A flat, mostly helical surface that mixes greasy and charged side chains is an awkward thing to recognize. The apolar parts reward close packing, while the charged groups beside them must be paired or left in water. The target here, a Myb-like domain-containing protein from Lactococcus, poses this problem. Myb-like domains are small helical folds, many of which bind DNA. The binder is a nanobody, a single antibody domain that reaches its target mainly through three loops, CDR1, CDR2 and CDR3.

Structures and changes in binding alike are computed, not measured: a model predicts each interface and judges it. Whether any of these proteins binds in reality is unknown.

Target sequence: MASRTRRKTEAGMTYRNWDESEEKKLYELSTKGFSDSEISLMIDRSVSAIANRRYFLRERGDWDKIAEGGDEI

Starting nanobody: QVQLAESGGGLVQAGGSLRLSCAASGRTSSIVLMGWFRQAPGKERDFVAGIRVDSGRTYYADSVKGRFTITRDNYKNTLYLQMDSLKPEDTAVYYCKGITLNIRTGEYDQVWGQGTLVTVSS

Predicted structure:
Amino acid sequence: MASRTRRKTEAGMTYRNWDESEEKKLYELSTKGFSDSEISLMIDRSVSAIANRRYFLRERGDWDKIAEGGDEI
Amino acid sequence: QVQLAESGGGLVQAGGSLRLSCAASGRTSSIVLMGWFRQAPGKERDFVAGIRVDSGRTYYADSVKGRFTITRDNYKNTLYLQMDSLKPEDTAVYYCKGITLNIRTGEYDQVWGQGTLVTVSS
Repeated sequence: MASRTRRKTEAGMTYRNWDESEEKKLYELSTKGFSDSEISLMIDRSVSAIANRRYFLRERGDWDKIAEGGDEI
Repeated sequence: QVQLAESGGGLVQAGGSLRLSCAASGRTSSIVLMGWFRQAPGKERDFVAGIRVDSGRTYYADSVKGRFTITRDNYKNTLYLQMDSLKPEDTAVYYCKGITLNIRTGEYDQVWGQGTLVTVSS
């Protein structure tokens, strides 16, 4: 049930439909110091989805790879 | 470059209304989002409201929902904040903010106004 029903997770939008361009945009806006409310408006994702995606990428060690010009996920 | 100038701050009694304006000048076509922040004495600068330029989609801090309205005049490149039902807790310096996108490089940047003081007396 949960694997086929990807509406909301506890933390919002943590499932696979983030693409690389969205993640690059999230990284750039975060490092420029934009608030999650501003990022939410610019990416059209909930504040929860923004925060959870950033956390997820950091926990996997993938966050800084975006900075290094990588397309690696 | 983009420059922002706020106006409309002042002293108002609780329950009253005030409208802030933020005139944008310069390369205003690069602005993709505008917003209002506020900073009370001894506190951090907090998000109040934002508006996306292309869609008009808005977002509000919970503390101001139903009382404040953000709008933008496309012809004048002017952002407004209509503040109704003002409370003493709304006392702060209010800052206009713009977010710009360089479409050739994909780089985002930000610009701030100088701030306008709003004082709400009880």

Residues are numbered sequentially along each chain. The site centers on two target helices and the loop between them, where Leu29, Phe34, Leu41 and Met42 lie among Lys32, Glu38 and Asp44. For the starting nanobody, the model settles on no reliable docked arrangement, so its contacts cannot be read. It serves as the first reference, and each mutant is compared with the best design so far.

## Gln110 to His

This replacement lies near the end of CDR3 and exchanges a neutral amide for an imidazole ring. The takeaway is that predicted binding holds steady, and the reference stays as it is. Neither the glutamine nor the histidine has a dependable modelled position against the target, so the contacts offer no explanation. Both side chains are polar and of moderate size, which may be why the exchange costs little.

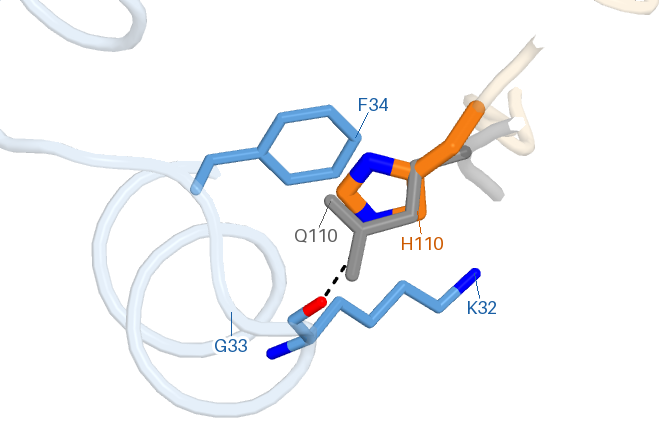
Gln110 to His near target residues Lys32, Gly33 and Phe34, with the old side chain in gray, the new one in orange and the target in blue. These views use one predicted model apiece and draw its polar contacts as dashes; a bond that most other predictions lack is treated as absent in the text.

## Arg52 to Lys

Position 52 is in CDR2. Relative to the reference, this replacement makes the modelled interaction neither stronger nor weaker, and it is not carried forward. The arginine's contacts are unresolved. The lysine side chain is predicted to hydrogen-bond to the backbone of the target's Leu41. Both residues carry a positive charge on a long, flexible chain, so the likely reading is that the exchange preserves most of what the position offers.

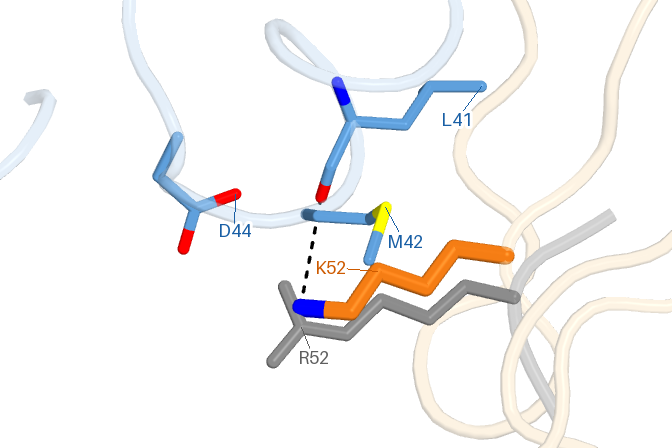
Arg52 to Lys, shown with target residues Leu41, Met42 and Asp44.

## Tyr59 to Trp

Here a CDR2 tyrosine gives way to the larger, two-ringed tryptophan. The replacement seems to hurt binding in the model, and the reference keeps its tyrosine. No trustworthy contact is available for either side chain, so the loss cannot be traced to a particular target residue. One possibility is that the added bulk is hard to accommodate.

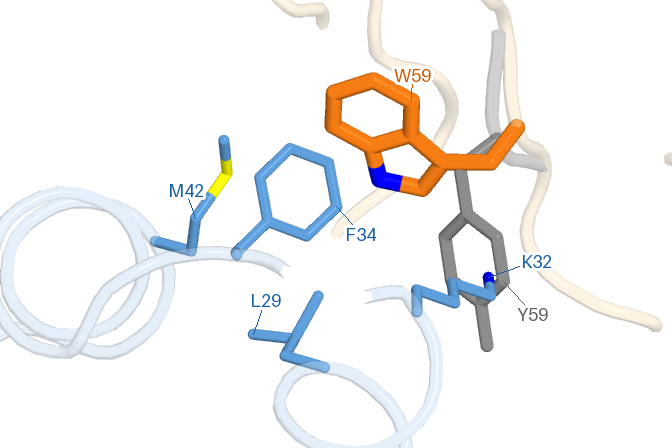
Tyr59 to Trp, with the old binder laid onto the new pose, near target residues Leu29, Lys32, Phe34 and Met42.

## Arg52 to Leu with Glu107 to Asn

This mutant carries two replacements, one in CDR2 and one in CDR3. Each removes a charge: arginine becomes an apolar leucine, and glutamate becomes a neutral asparagine. With both applied, predicted binding stays flat, and neither is kept. The model places none of these side chains reliably. Because the two changes arrive together, each may be harmless, or a gain from one may hide a loss from the other.

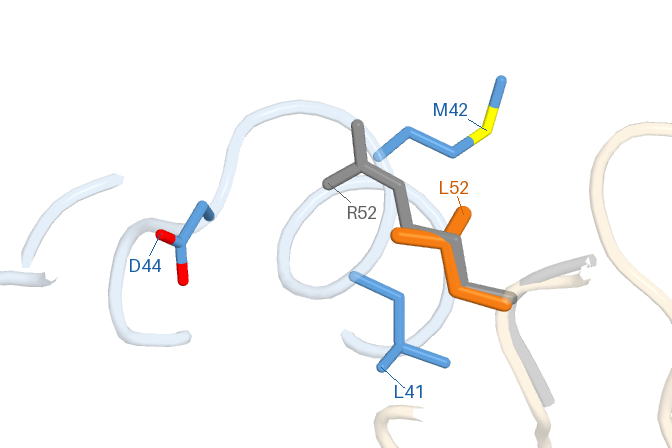
The Arg52 to Leu replacement, shown with target residues Leu41, Met42 and Asp44.

## Arg57 to Lys

Arg57 also belongs to CDR2, and lysine keeps its positive charge while giving up the broad guanidinium group. The takeaway is that binding is expected to hold steady, so the reference does not change. The contacts are undefined before and after. Retained charge and similar length plausibly account for the tolerance.

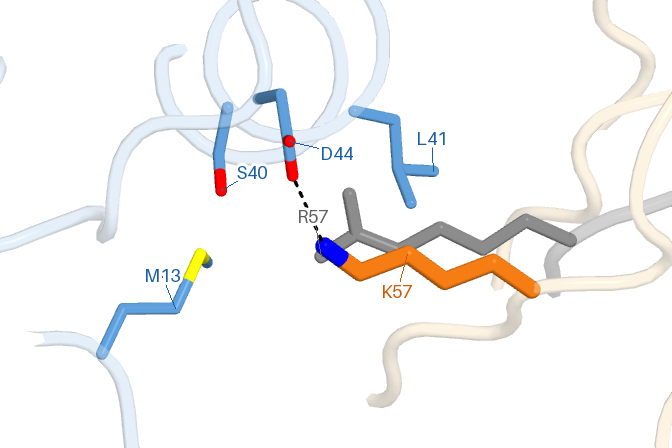
Arg57 to Lys, shown with target residues Met13, Ser40, Leu41 and Asp44.

## Ile99 to Lys

In the middle of CDR3, a compact apolar side chain becomes a long, charged one. Relative to the reference, this replacement makes the predicted interaction weaker, and it is set aside. The model gives no dependable contacts for the isoleucine or the lysine. The chemistry suggests that the position prefers an apolar group to a charge that would have to give up water, but that remains an inference.

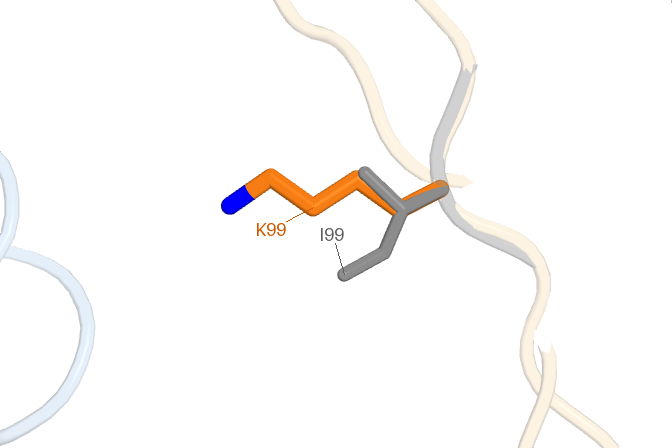
Ile99 to Lys, with the old binder laid onto the new pose and no target residue close enough to be drawn.

## Gly106 to Gln

Glycine has no side chain, so this CDR3 replacement adds an entire polar arm. It seems not to matter for predicted binding, and the reference is unchanged. The glycine's surroundings are unresolved, and the new glutamine makes only a marginal contact with the target's Glu28. So slight a contact probably adds little.

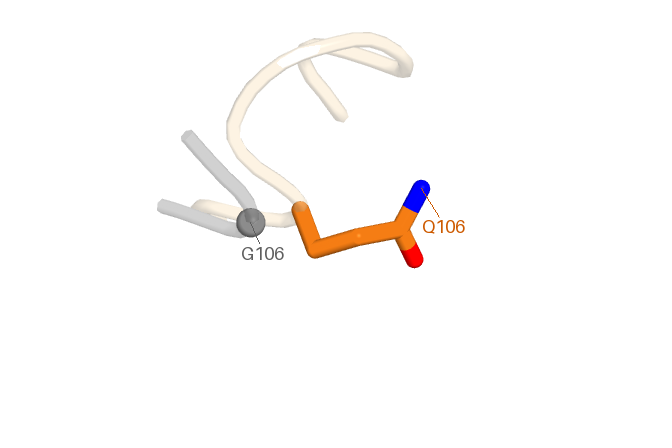
Gly106 to Gln, with no target residue close enough to be drawn.

## Glu107 to Lys

This replacement reverses a charge in CDR3, from negative to positive. If it is applied to the binder, predicted binding stays flat, and the glutamate remains in the reference. Neither residue has a reliable modelled contact. Since even a reversed charge changes so little, the side chain may contribute little to recognition.

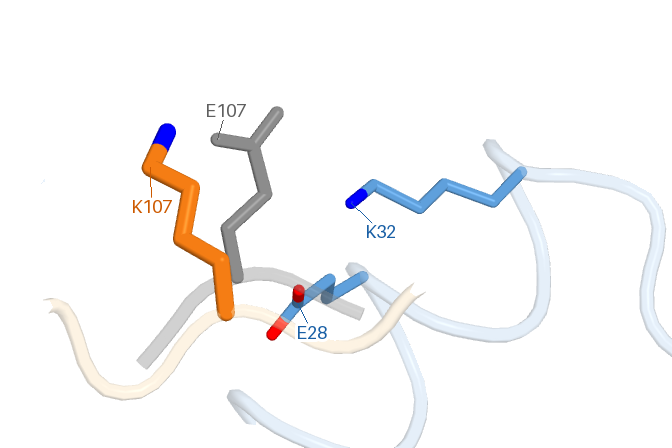
Glu107 to Lys, shown with target residues Glu28 and Lys32.

## Tyr59 to Leu

Position 59 in CDR2 now receives a smaller, branched aliphatic side chain in place of tyrosine. The takeaway is that predicted binding improves by a large margin, and this mutant becomes the new reference. The tyrosine's contacts were never resolved, but the leucine packs against the target's Ser37 and Leu41. A compact apolar group plausibly suits this spot better than a bulky aromatic one, which also agrees with the poor showing of tryptophan.

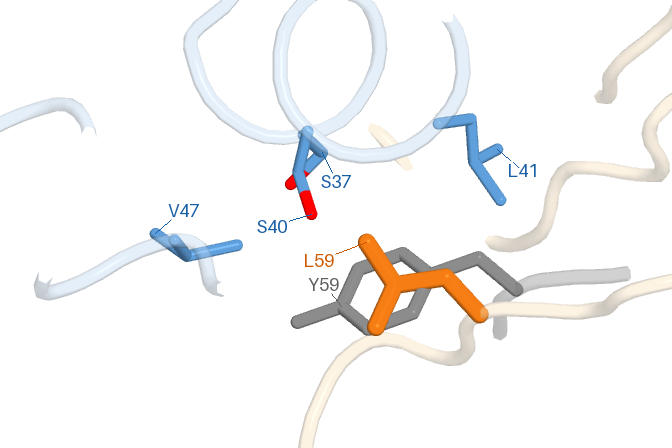
Tyr59 to Leu, shown with target residues Ser37, Ser40, Leu41 and Val47.

## Arg57 to Tyr

This CDR2 replacement exchanges a flexible cation for a neutral aromatic ring. It makes the modelled interaction weaker than the reference's, so the arginine stays. With Leu59 in place, Arg57 has a readable role: it hydrogen-bonds to the backbone of the target's Ser40, packs against Leu41 and forms a salt bridge with Asp44. Tyrosine keeps only slight contacts with Leu41 and Asp44. Elsewhere, the backbone of the binder's Tyr108 loses a hydrogen bond to the target's Lys32. The thinner packing and this distant loss together may account for the decline.

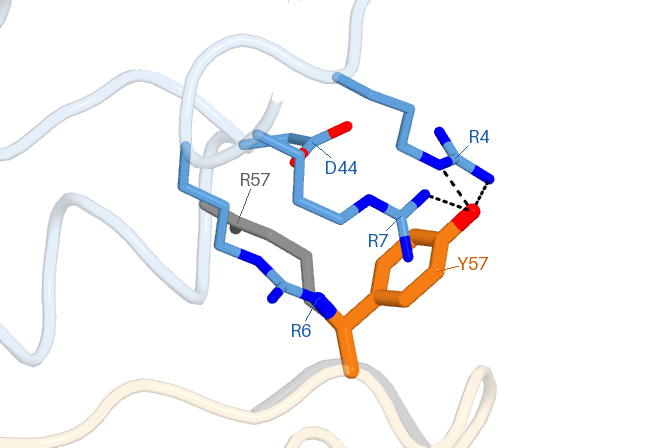
Arg57 to Tyr, with the old binder laid onto the new pose, near target residues Arg4, Arg6, Arg7 and Asp44.

## Arg52 to Ile

This CDR2 replacement exchanges a long cation for a short, branched apolar side chain. It seems not to matter for predicted binding, and the reference is retained. Arg52 hydrogen-bonds to the backbone of the target's Leu41 and Met42, whereas isoleucine packs against those same two residues. Meanwhile, Arg57 gains a hydrogen bond to the backbone of Leu41 and packing against Asp44. Apolar contact, with help from Arg57, may offset the lost polar contacts.

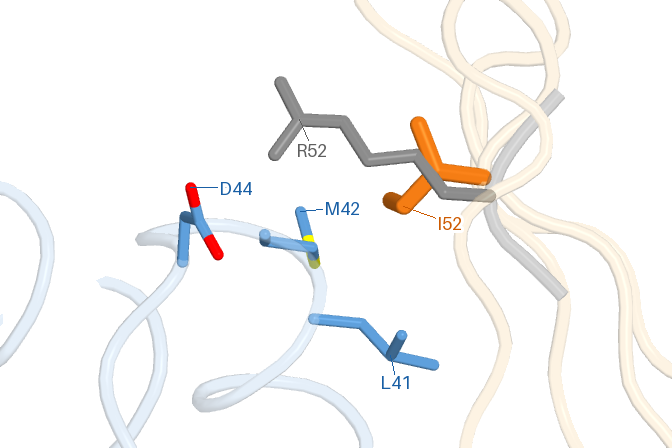
Arg52 to Ile, shown with target residues Leu41, Met42 and Asp44.

## Arg57 to Leu

Leucine removes the positive charge at position 57 altogether. If this replacement is applied, predicted binding stays flat, and the arginine again remains. The hydrogen bond to the Ser40 backbone and the salt bridge with Asp44 disappear, but the packing against Leu41 survives. That surviving contact may be what separates leucine from tyrosine. The result also warns against assuming that a visible salt bridge is indispensable.

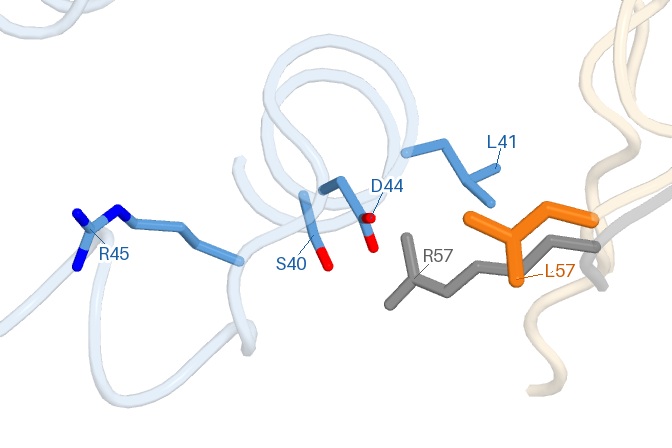
Arg57 to Leu, shown with target residues Ser40, Leu41, Asp44 and Arg45.

## Ile99 to Trp

At the center of CDR3, isoleucine becomes the much larger, aromatic tryptophan. The takeaway is that predicted binding deteriorates sharply, and the isoleucine is kept. Yet tryptophan preserves the packing against the target's Phe34, Glu38 and Met42 and adds a hydrogen bond to Glu38, while the binder's Phe47 gains contact with Leu41. Against this, Lys97 no longer packs against Glu38, nor Tyr108 against Phe34. The disturbed neighbors may matter more than the contacts of residue 99 itself.

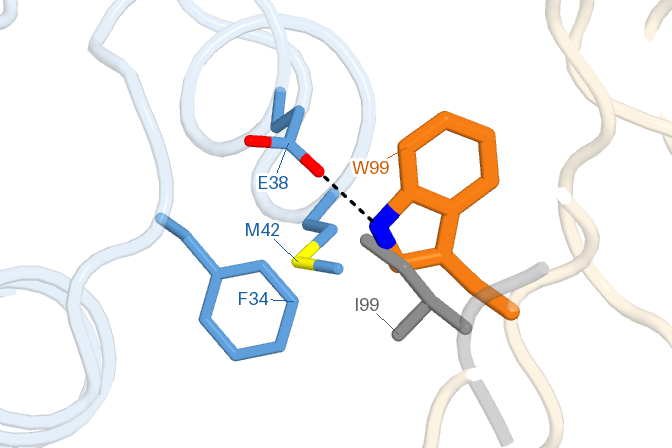
Ile99 to Trp, shown with target residues Phe34, Glu38 and Met42.

## Leu33 to Ala with Arg52 to Lys

This mutant trims a CDR1 leucine to alanine and exchanges a CDR2 arginine for lysine. Relative to the reference, the pair makes the predicted interaction plainly stronger, and both replacements are carried forward. Leu33 packs against the target's Leu41, and Ala33 touches Leu41 and Met42 only lightly. Arg52 hydrogen-bonds to the backbone of these two residues, and Lys52 packs against them instead.

Around the pair, Val32 now packs against Met42, and Arg57 gains a hydrogen bond to the Leu41 backbone and packing against Asp44. Leu59 loses its contact with Leu41. The smaller alanine may let its neighbors settle closer, but the two replacements arrive together, so the credit stays shared.

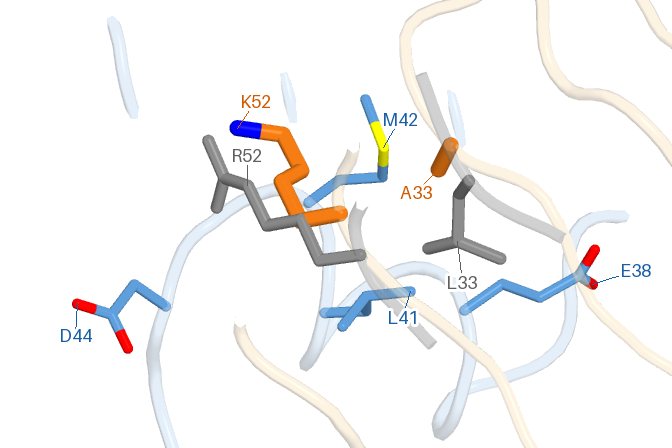
Leu33 to Ala and Arg52 to Lys, shown with target residues Glu38, Leu41, Met42 and Asp44.

## Gln110 to His, in the new reference

The first replacement returns in a changed setting, alongside Ala33, Lys52 and Leu59. This time it seems to help binding, by a plain margin in the model, and the mutant becomes the reference. Gln110 packs against the target's Phe34. His110 keeps that packing and adds a hydrogen bond from its side chain to the backbone of Lys32, while the binder's Lys97 loses its contact with Phe34. An aromatic ring that can also hydrogen-bond plausibly suits this mixed spot.

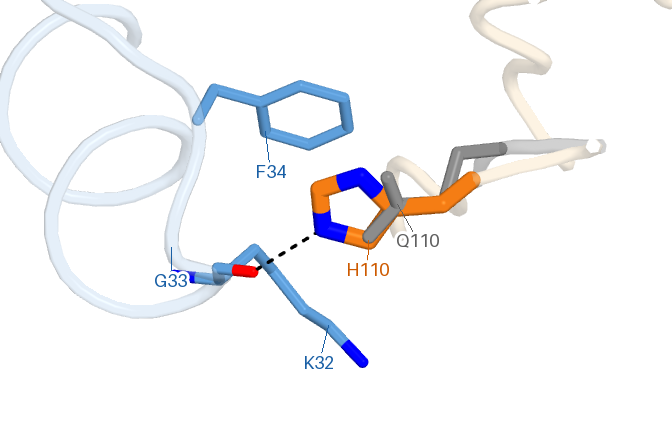
Gln110 to His, shown with target residues Lys32, Gly33 and Phe34.

## Ile99 to Leu

Leucine is an isomer of isoleucine, equally apolar but branched at a different point. If this replacement is applied, predicted binding goes down by a large margin, and Ile99 stays. Leucine still packs against the target's Phe34 and Met42 but loses Glu38. Arg57 gains packing against Leu41, and Lys97 against Phe34. However, Tyr108 loses Phe34, and His110 loses its hydrogen bond to the Lys32 backbone. As with tryptophan, disruption of the neighboring CDR3 contacts is a plausible cause.

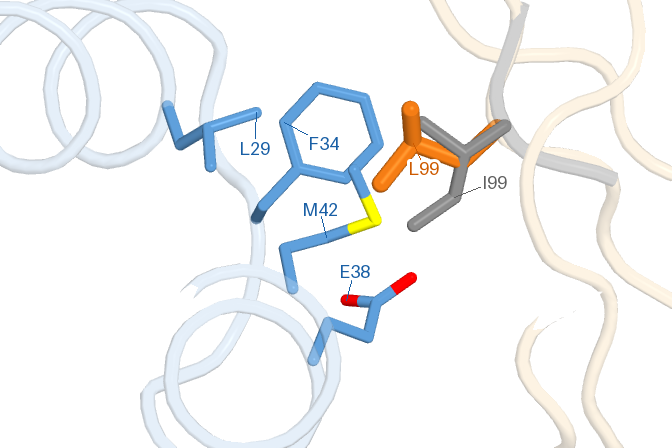
Ile99 to Leu, shown with target residues Leu29, Phe34, Glu38 and Met42.

## The resulting design

The best design is the mutant that adds His110 to Ala33, Lys52 and Leu59. It is predicted to bind far better than the starting nanobody, through an interface the model holds with moderate confidence.

Final nanobody: QVQLAESGGGLVQAGGSLRLSCAASGRTSSIVAMGWFRQAPGKERDFVAGIKVDSGRTLYADSVKGRFTITRDNYKNTLYLQMDSLKPEDTAVYYCKGITLNIRTGEYDHVWGQGTLVTVSS

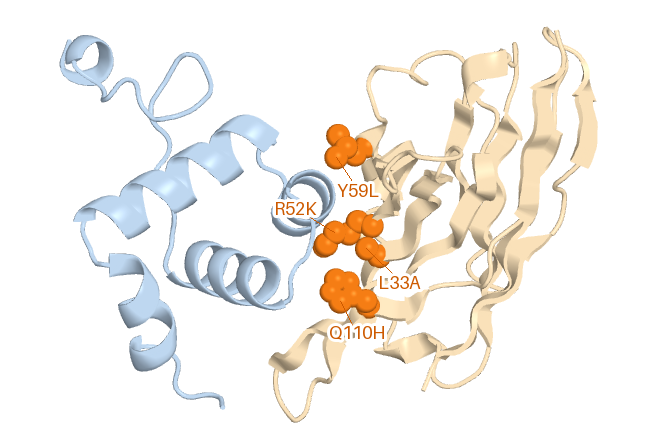
The whole final complex, with the target in pale blue, the binder in pale orange and the side chains that differ from the start as orange spheres.

## What this target wants from a binder

The predictions favor a CDR3 that packs against the target's Phe34 and Met42. Ile99 is the most demanding position tested: lysine, tryptophan and leucine all lower predicted binding, so apolar character alone is not enough. Tyr108 packs beside it, against Leu29, Phe34 and Met42, and Lys97 pairs with Glu38, though neither is tested directly. At position 110, histidine is favored in the later setting, but makes no difference in the starting one.

In CDR2, position 59 favors compact, aliphatic leucine over tyrosine or tryptophan. Position 57 tolerates lysine or leucine in the settings tried, but tyrosine is disfavored. Arginine remains a sensible choice there, since it can pair with Asp44 and reach the Leu41 backbone. Position 52 is permissive, accepting lysine or isoleucine with little change. Lysine there joins alanine at position 33 in a favorable pair whose separate contributions are unknown.

What the predictions advise against is bulk at position 59, any of the tested changes at Ile99, and judging a replacement by its own contacts alone. Changes at positions 106 and 107 offer no clear gain.